# An antibody Fv against a Streptomyces cupin domain-containing protein

Target sequence: MAGLVRKNFDSADETRPFRDGTGRLDLLMTNGGPVGRAVFEPGWHWTEHVGPLVGTDRCTAAHTAYMVSGRMKIVMDDGESTEYAAGDFMEVAPGHDAWVVGDEACVVLDWTGFGDYAKPRSG

Starting Fv: VH: QVHLVQSGAEVKEPGSSVTVSCKASGGTFSRAFYSWVRQAPGQGLEWMGGILTRFGTATSAQRFQGRVTFTADESTTTVYMDLSSLRSDDTAVYYCAREDSGFPFMVLLPIQPGFESWGQGTLVTVSS VL: EIVMTQSPATLSLSSGERATLSCRASRSVYNFLAWYQQKPGQAPRLLIYDASKRATGFSARFAGSGSGTEFTLTISSLQSEDSAIYYCQQDFNLLRYTFGQGTKVEIK

The site on this cupin includes a segment from Arg16 to Gly21, strand residues such as Leu25, Phe40 and Asp110, and a helical stretch around Leu53 and Val54. All structures and binding outcomes here are computed predictions, not assay results.

Numbering is sequential along each chain. Binder residues are labelled heavy or light, and unlabelled residues belong to the target. Each candidate is made from the reference, the best design so far, and compared with it.

## The heavy CDR3 loop and nearby light residues

The first candidate is heavy Ser101Phe/Pro104Leu. The serine has no steady target contact, and the proline rests on Leu25. Following these replacements, the Fv is predicted to bind much more strongly, and it becomes the reference. Heavy Leu104 meets Asp110 and Phe114, while heavy Phe101 finds no lasting partner. Removing proline may let the loop settle differently, but neither replacement can be credited alone.

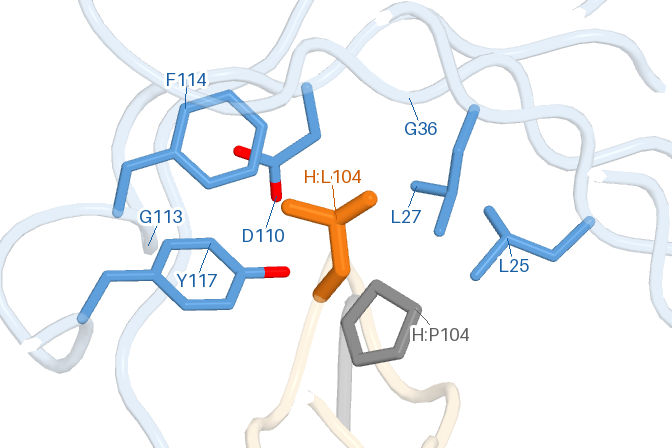
Heavy Pro104Leu, with the old side chain gray, the new one orange, and target residues including Leu25, Asp110 and Phe114 blue. These views use one predicted model apiece and draw its polar contacts as dashes; the discussion ignores those that don't recur across predictions.

Next, heavy Val107Leu joins light Tyr30Phe. The valine touches Phe18, Leu25 and Phe40, and the tyrosine touches Pro17. With both replacements, binding would probably be compromised, so the reference stays. Both new residues keep the same partners, which leaves the loss unexplained.

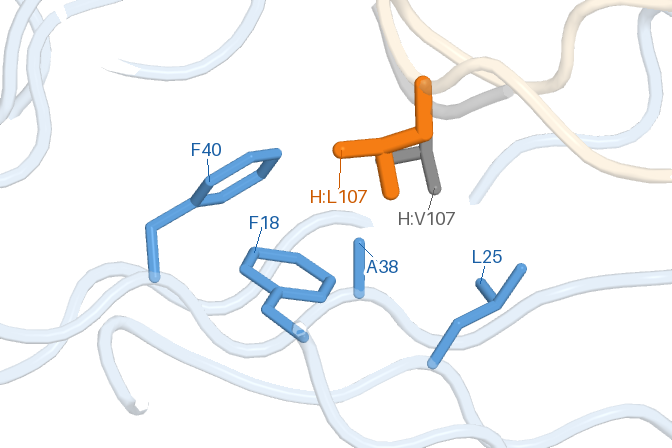
Heavy Val107Leu beside Phe18, Leu25 and Phe40.

Heavy Phe105Ser comes with light Tyr49Gln. The phenylalanine sits in a pocket that includes Phe40, His63, Met72, Met90 and Val108, while the framework tyrosine lies against Arg121. The modelled complex is much less tight than the reference. Serine retains only Asp110, including a hydrogen bond from its own backbone, and glutamine loses Arg121. Emptying a largely nonpolar pocket is a likely cost, though both replacements may contribute.

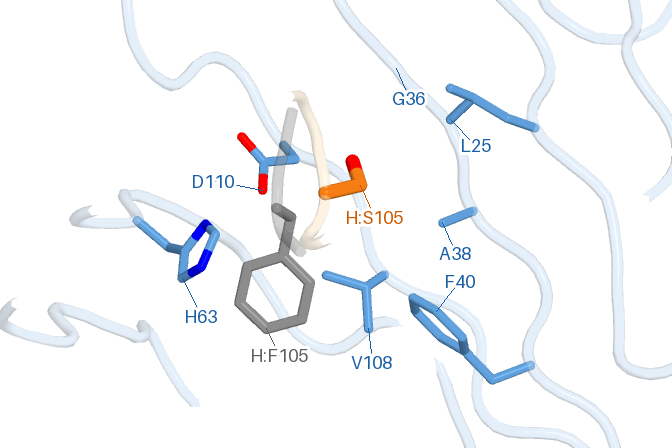
Heavy Phe105Ser with Phe40, His63, Val108 and Asp110.

## The heavy CDR1 edge

Heavy Arg31Ile replaces an arginine lying against Asp116 and Tyr117. Per the model, binding moves upward, and this candidate becomes the reference. Isoleucine makes no steady target contact, so no new interaction accounts for the gain.

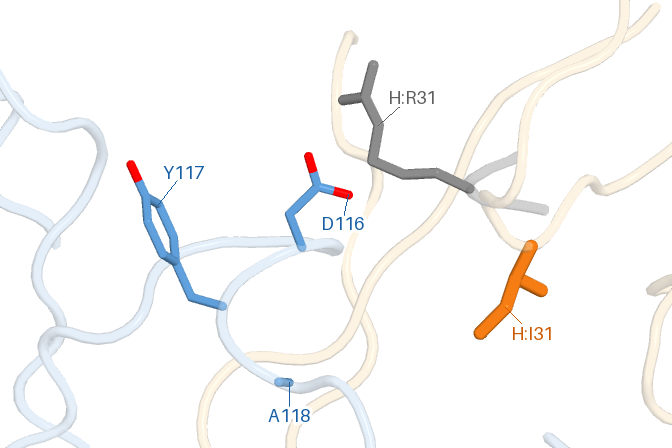
Heavy Arg31Ile near Asp116, Tyr117 and Ala118.

## Around the target's helical stretch

Heavy Met106Gly removes a side chain nestled among Trp44, Trp46, His63, Ile74, His96 and Ala98. Following this replacement, predicted binding is weaker. Glycine keeps only the backbone hydrogen bond to Trp46, and the Fv shifts on the target. The loss probably reflects how well flexible, nonpolar methionine fits among aromatic rings.

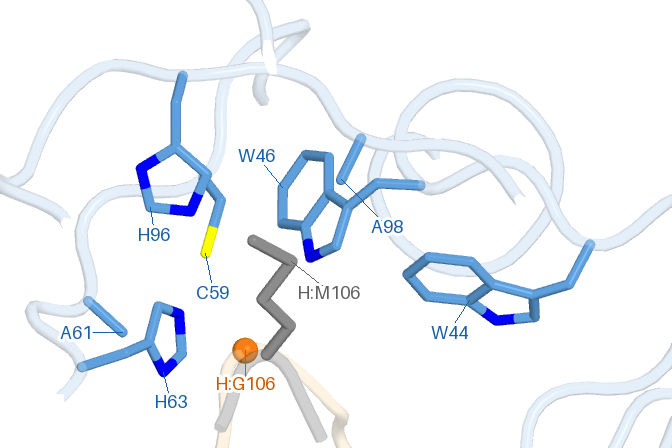
Heavy Met106Gly among Trp44, Trp46, His63 and His96.

Light Leu95Gly, in CDR3, removes a leucine touching Leu53. Binding would probably be severely compromised. Glycine has no steady partner, and the binding position shifts. The contact between the two leucines may help brace the Fv, and glycine may also loosen the loop.

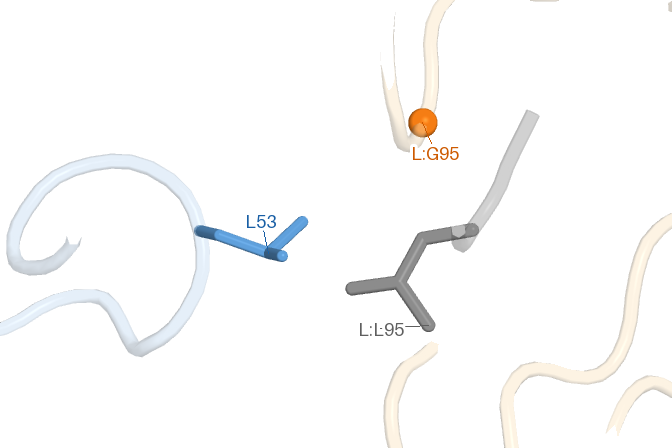
Light Leu95Gly beside Leu53.

Heavy Leu108Val shortens a side chain resting on Val54. The computed complex is less tight than the reference. Valine touches Val50, Leu53 and Val54, but heavy CDR2 loses contacts along Val54, Gly55 and Thr56. The local gain may come at the expense of the neighbouring loop's fit.

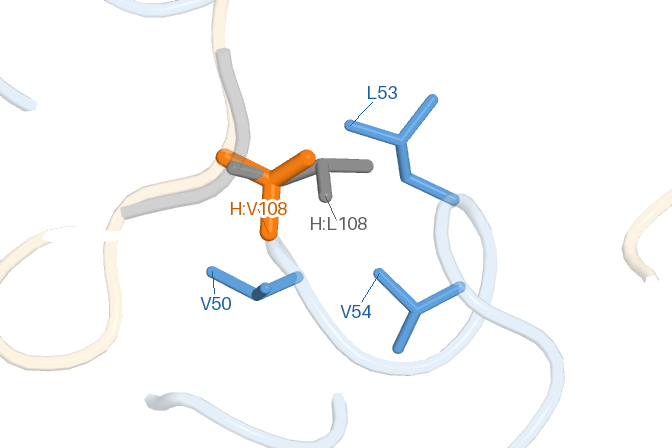
Heavy Leu108Val against Val50, Leu53 and Val54.

## The strands and the rim at Pro17

In heavy Gly102Asp/Leu104Phe, the original glycine grazes Phe114, and the leucine contacts Leu25, Asp110 and Gly113. Per the model, binding moves downward. Aspartate forms a salt bridge with Arg16 and phenylalanine meets Leu25, Gly36 and Asp110, but the Fv shifts and heavy CDR2 trades away several contacts. The rearrangement may cost more than the salt bridge returns, though the two replacements cannot be separated.

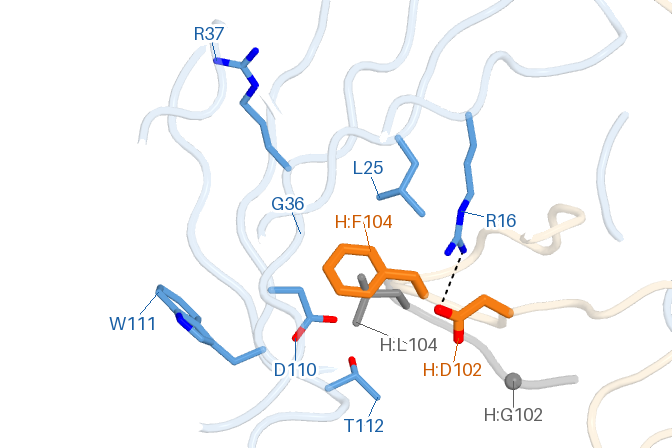
Heavy Gly102Asp/Leu104Phe with Arg16, Leu25, Gly36 and Asp110.

Light Tyr30Phe, now alone, removes the hydroxyl from the CDR1 ring touching Pro17. Following this replacement, the Fv is expected to bind much more weakly. The ring no longer holds Pro17, and heavy CDR2 loses packing against Val54 and Thr56. The hydroxyl may help position the ring, but phenylalanine keeps Pro17 in the earlier pairing, so this explanation is incomplete.

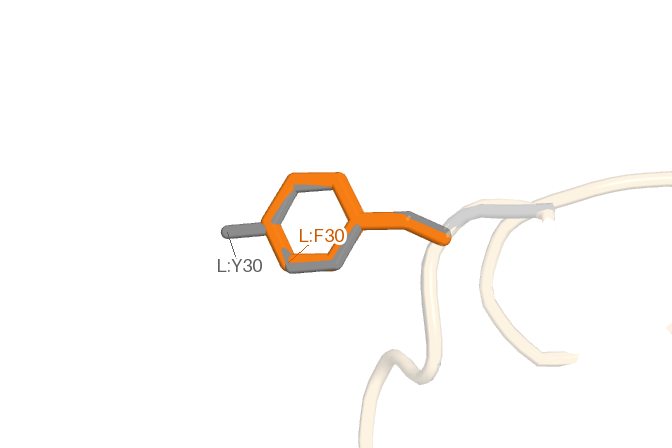
Light Tyr30Phe, with the old binder laid onto the new pose and no target residue close enough to draw.

Heavy Phe105Ala removes the ring from the pocket around Phe40 and His63. This would probably compromise binding. Like serine, alanine keeps only its interactions with Asp110. As a lone replacement, it supports the inference that the ring's bulk matters beyond the backbone hydrogen bond.

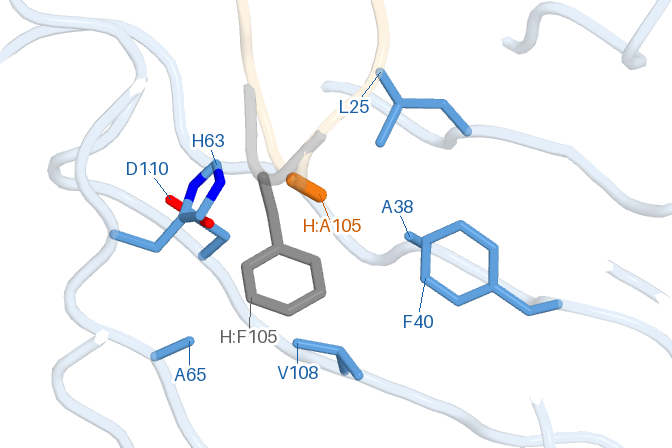
Heavy Phe105Ala with Phe40, His63, Ala65 and Asp110.

Heavy Val107Pro changes the residue lying against Phe18, Leu25 and Phe40. The predicted complex is far less tight than the reference. Its geometry is too uncertain for contacts to be assigned. Proline restricts the backbone and lacks an amide hydrogen, so it may distort the loop.

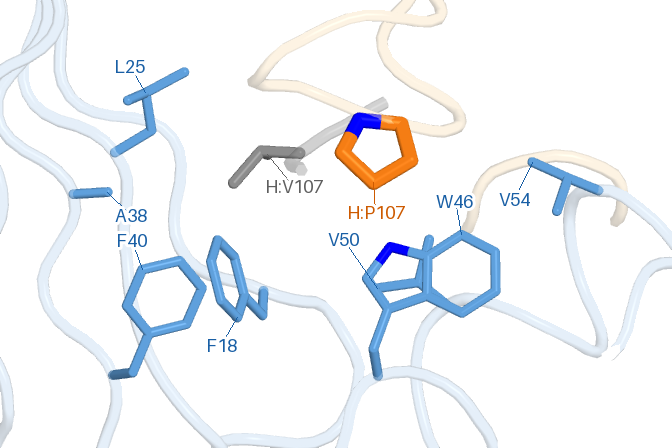
Heavy Val107Pro laid onto the earlier design's pose, near Phe18, Leu25 and Phe40.

Light Tyr30Gly/Leu95Val shrinks the residues touching Pro17 and Leu53, respectively. Computed binding moves downward. Glycine loses Pro17, valine only brushes Leu53, and the Fv shifts. Reduced packing is a plausible cause, though the contacts do not explain why this pair costs less than light Tyr30Phe alone.

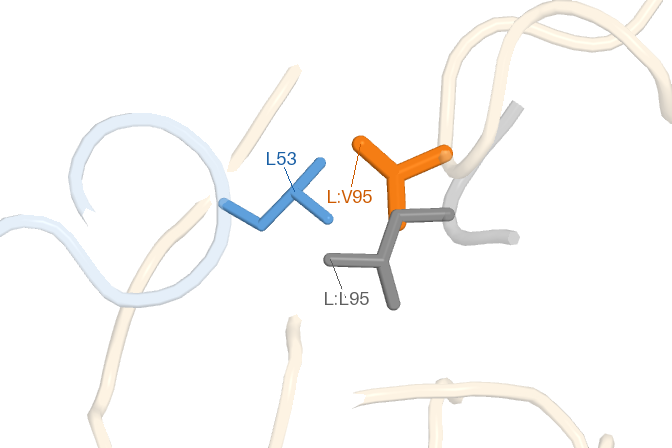
Light Leu95Val beside Leu53.

## The heavy and light CDR3 loops

Heavy Phe101Ile replaces a ring with no steady target contact. Following this replacement, predicted binding is much weaker. Isoleucine also lacks a partner, while contacts further along the loop change, with heavy Val107 losing Leu25. The ring may support the loop's shape, which would also fit the gain when it first replaces serine.

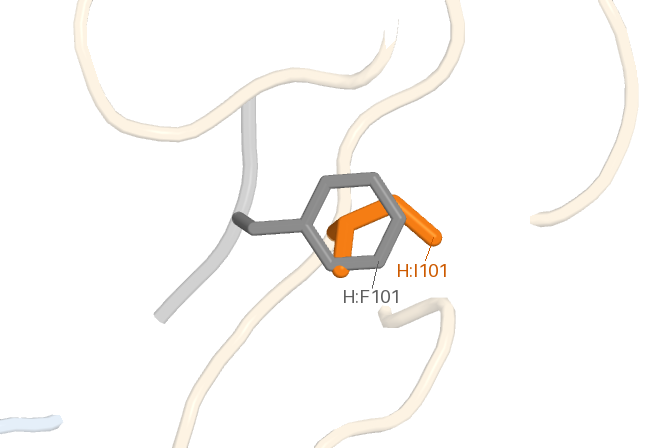
Heavy Phe101Ile, with no target residue close enough to draw.

Heavy Met106Gly is now paired with light Phe92Asn. The methionine occupies the pocket by Trp44 and Trp46, and the phenylalanine lies on Pro17 and Arg19. Binding would probably be improved, and the pair enters the reference. Asparagine hydrogen-bonds to both the side chain and backbone of Asp20, glycine keeps its bond to Trp46, and the Fv shifts. Since heavy Met106Gly alone weakens predicted binding from the same reference, light Asn92 makes the difference here, probably through its polar contacts. Its effect without the glycine is untested.

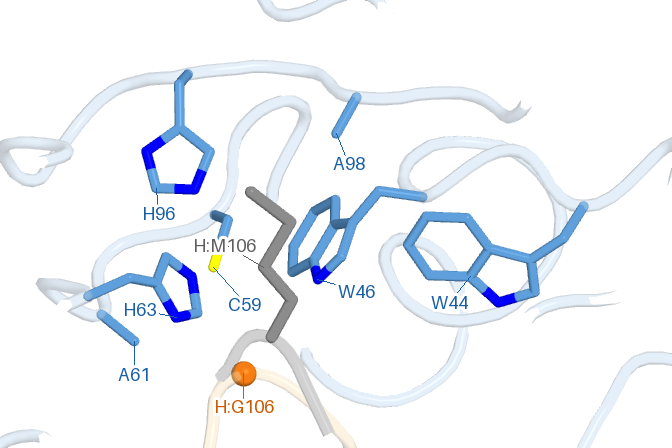
Heavy Met106Gly near Trp44, Trp46, His63 and His96.

Heavy Phe105Ala/Leu109Val starts from this shifted arrangement. The phenylalanine now lies among Leu25, Leu27, Pro34, Val35, Gly36, Asp110 and Trp111, and the leucine touches Arg16 and Phe18. The modelled complex is much less tight than the reference. Alanine instead meets Phe114 and forms a backbone hydrogen bond with Gly113, while valine keeps the leucine's partners. Lost ring packing is the likelier cause, although valine may contribute.

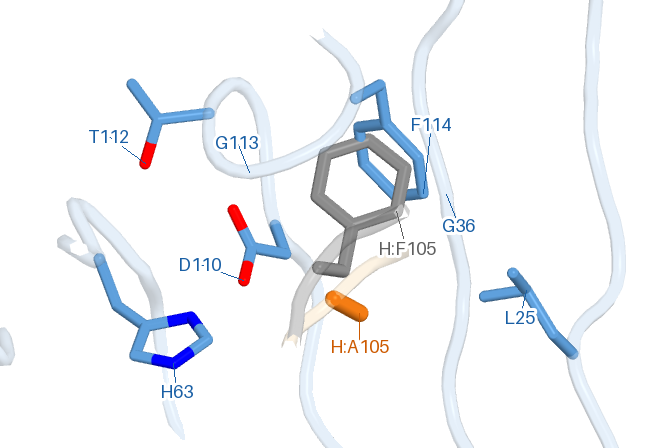
Heavy Phe105Ala with Leu25, Asp110, Gly113 and Phe114.

Heavy Ile31Thr, back in CDR1, accompanies light Asn92Met. The isoleucine has no steady partner, whereas the asparagine hydrogen-bonds to Asp20. Per the model, binding moves sharply downward. Neither new residue holds a target contact, and the Fv shifts. Methionine cannot reproduce the amide's hydrogen bonds, a likely cost, but the threonine's share is unknown.

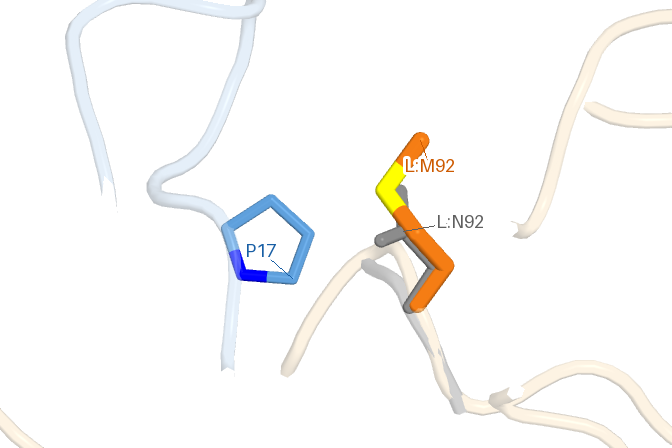
Light Asn92Met near Pro17, with the old binder laid onto the new pose.

## The whole interface

The best design carries heavy Arg31Ile/Ser101Phe/Pro104Leu/Met106Gly and light Phe92Asn. It is predicted to bind much more strongly than the starting Fv, with a confidently modelled interface.

Final Fv: VH: QVHLVQSGAEVKEPGSSVTVSCKASGGTFSIAFYSWVRQAPGQGLEWMGGILTRFGTATSAQRFQGRVTFTADESTTTVYMDLSSLRSDDTAVYYCAREDFGFLFGVLLPIQPGFESWGQGTLVTVSS VL: EIVMTQSPATLSLSSGERATLSCRASRSVYNFLAWYQQKPGQAPRLLIYDASKRATGFSARFAGSGSGTEFTLTISSLQSEDSAIYYCQQDNNLLRYTFGQGTKVEIK

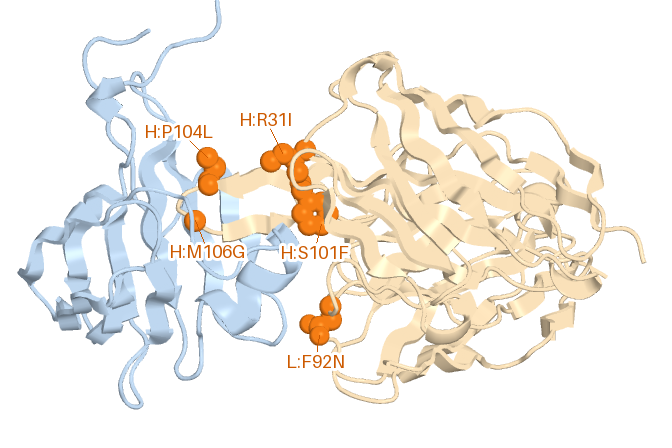
The final complex, with the target pale blue, the binder pale orange, and side chains that differ from the start as orange spheres.

The predictions favor a largely hydrophobic heavy CDR3. Heavy Leu104 and the aromatic heavy Phe105 cover the strands around Leu27, heavy Val107 and Leu109 meet Phe18, and heavy Leu108 rests on Leu53 and Val54. On the light chain, they favor leucine at 95 against Leu53 and polar groups facing the target's charged loop: light Tyr30 and Asn92 hydrogen-bond to Asp20, while the unvaried light Asp91 forms a salt bridge with Arg19. Heavy Phe101 and Ile31 are preferred even without steady target contacts.

The predictions disfavor small residues at heavy 105 or light 95, proline at heavy 107, valine at heavy 108, and loss of light Tyr30. Glycine at heavy 106 is favored only in the company of light Asn92.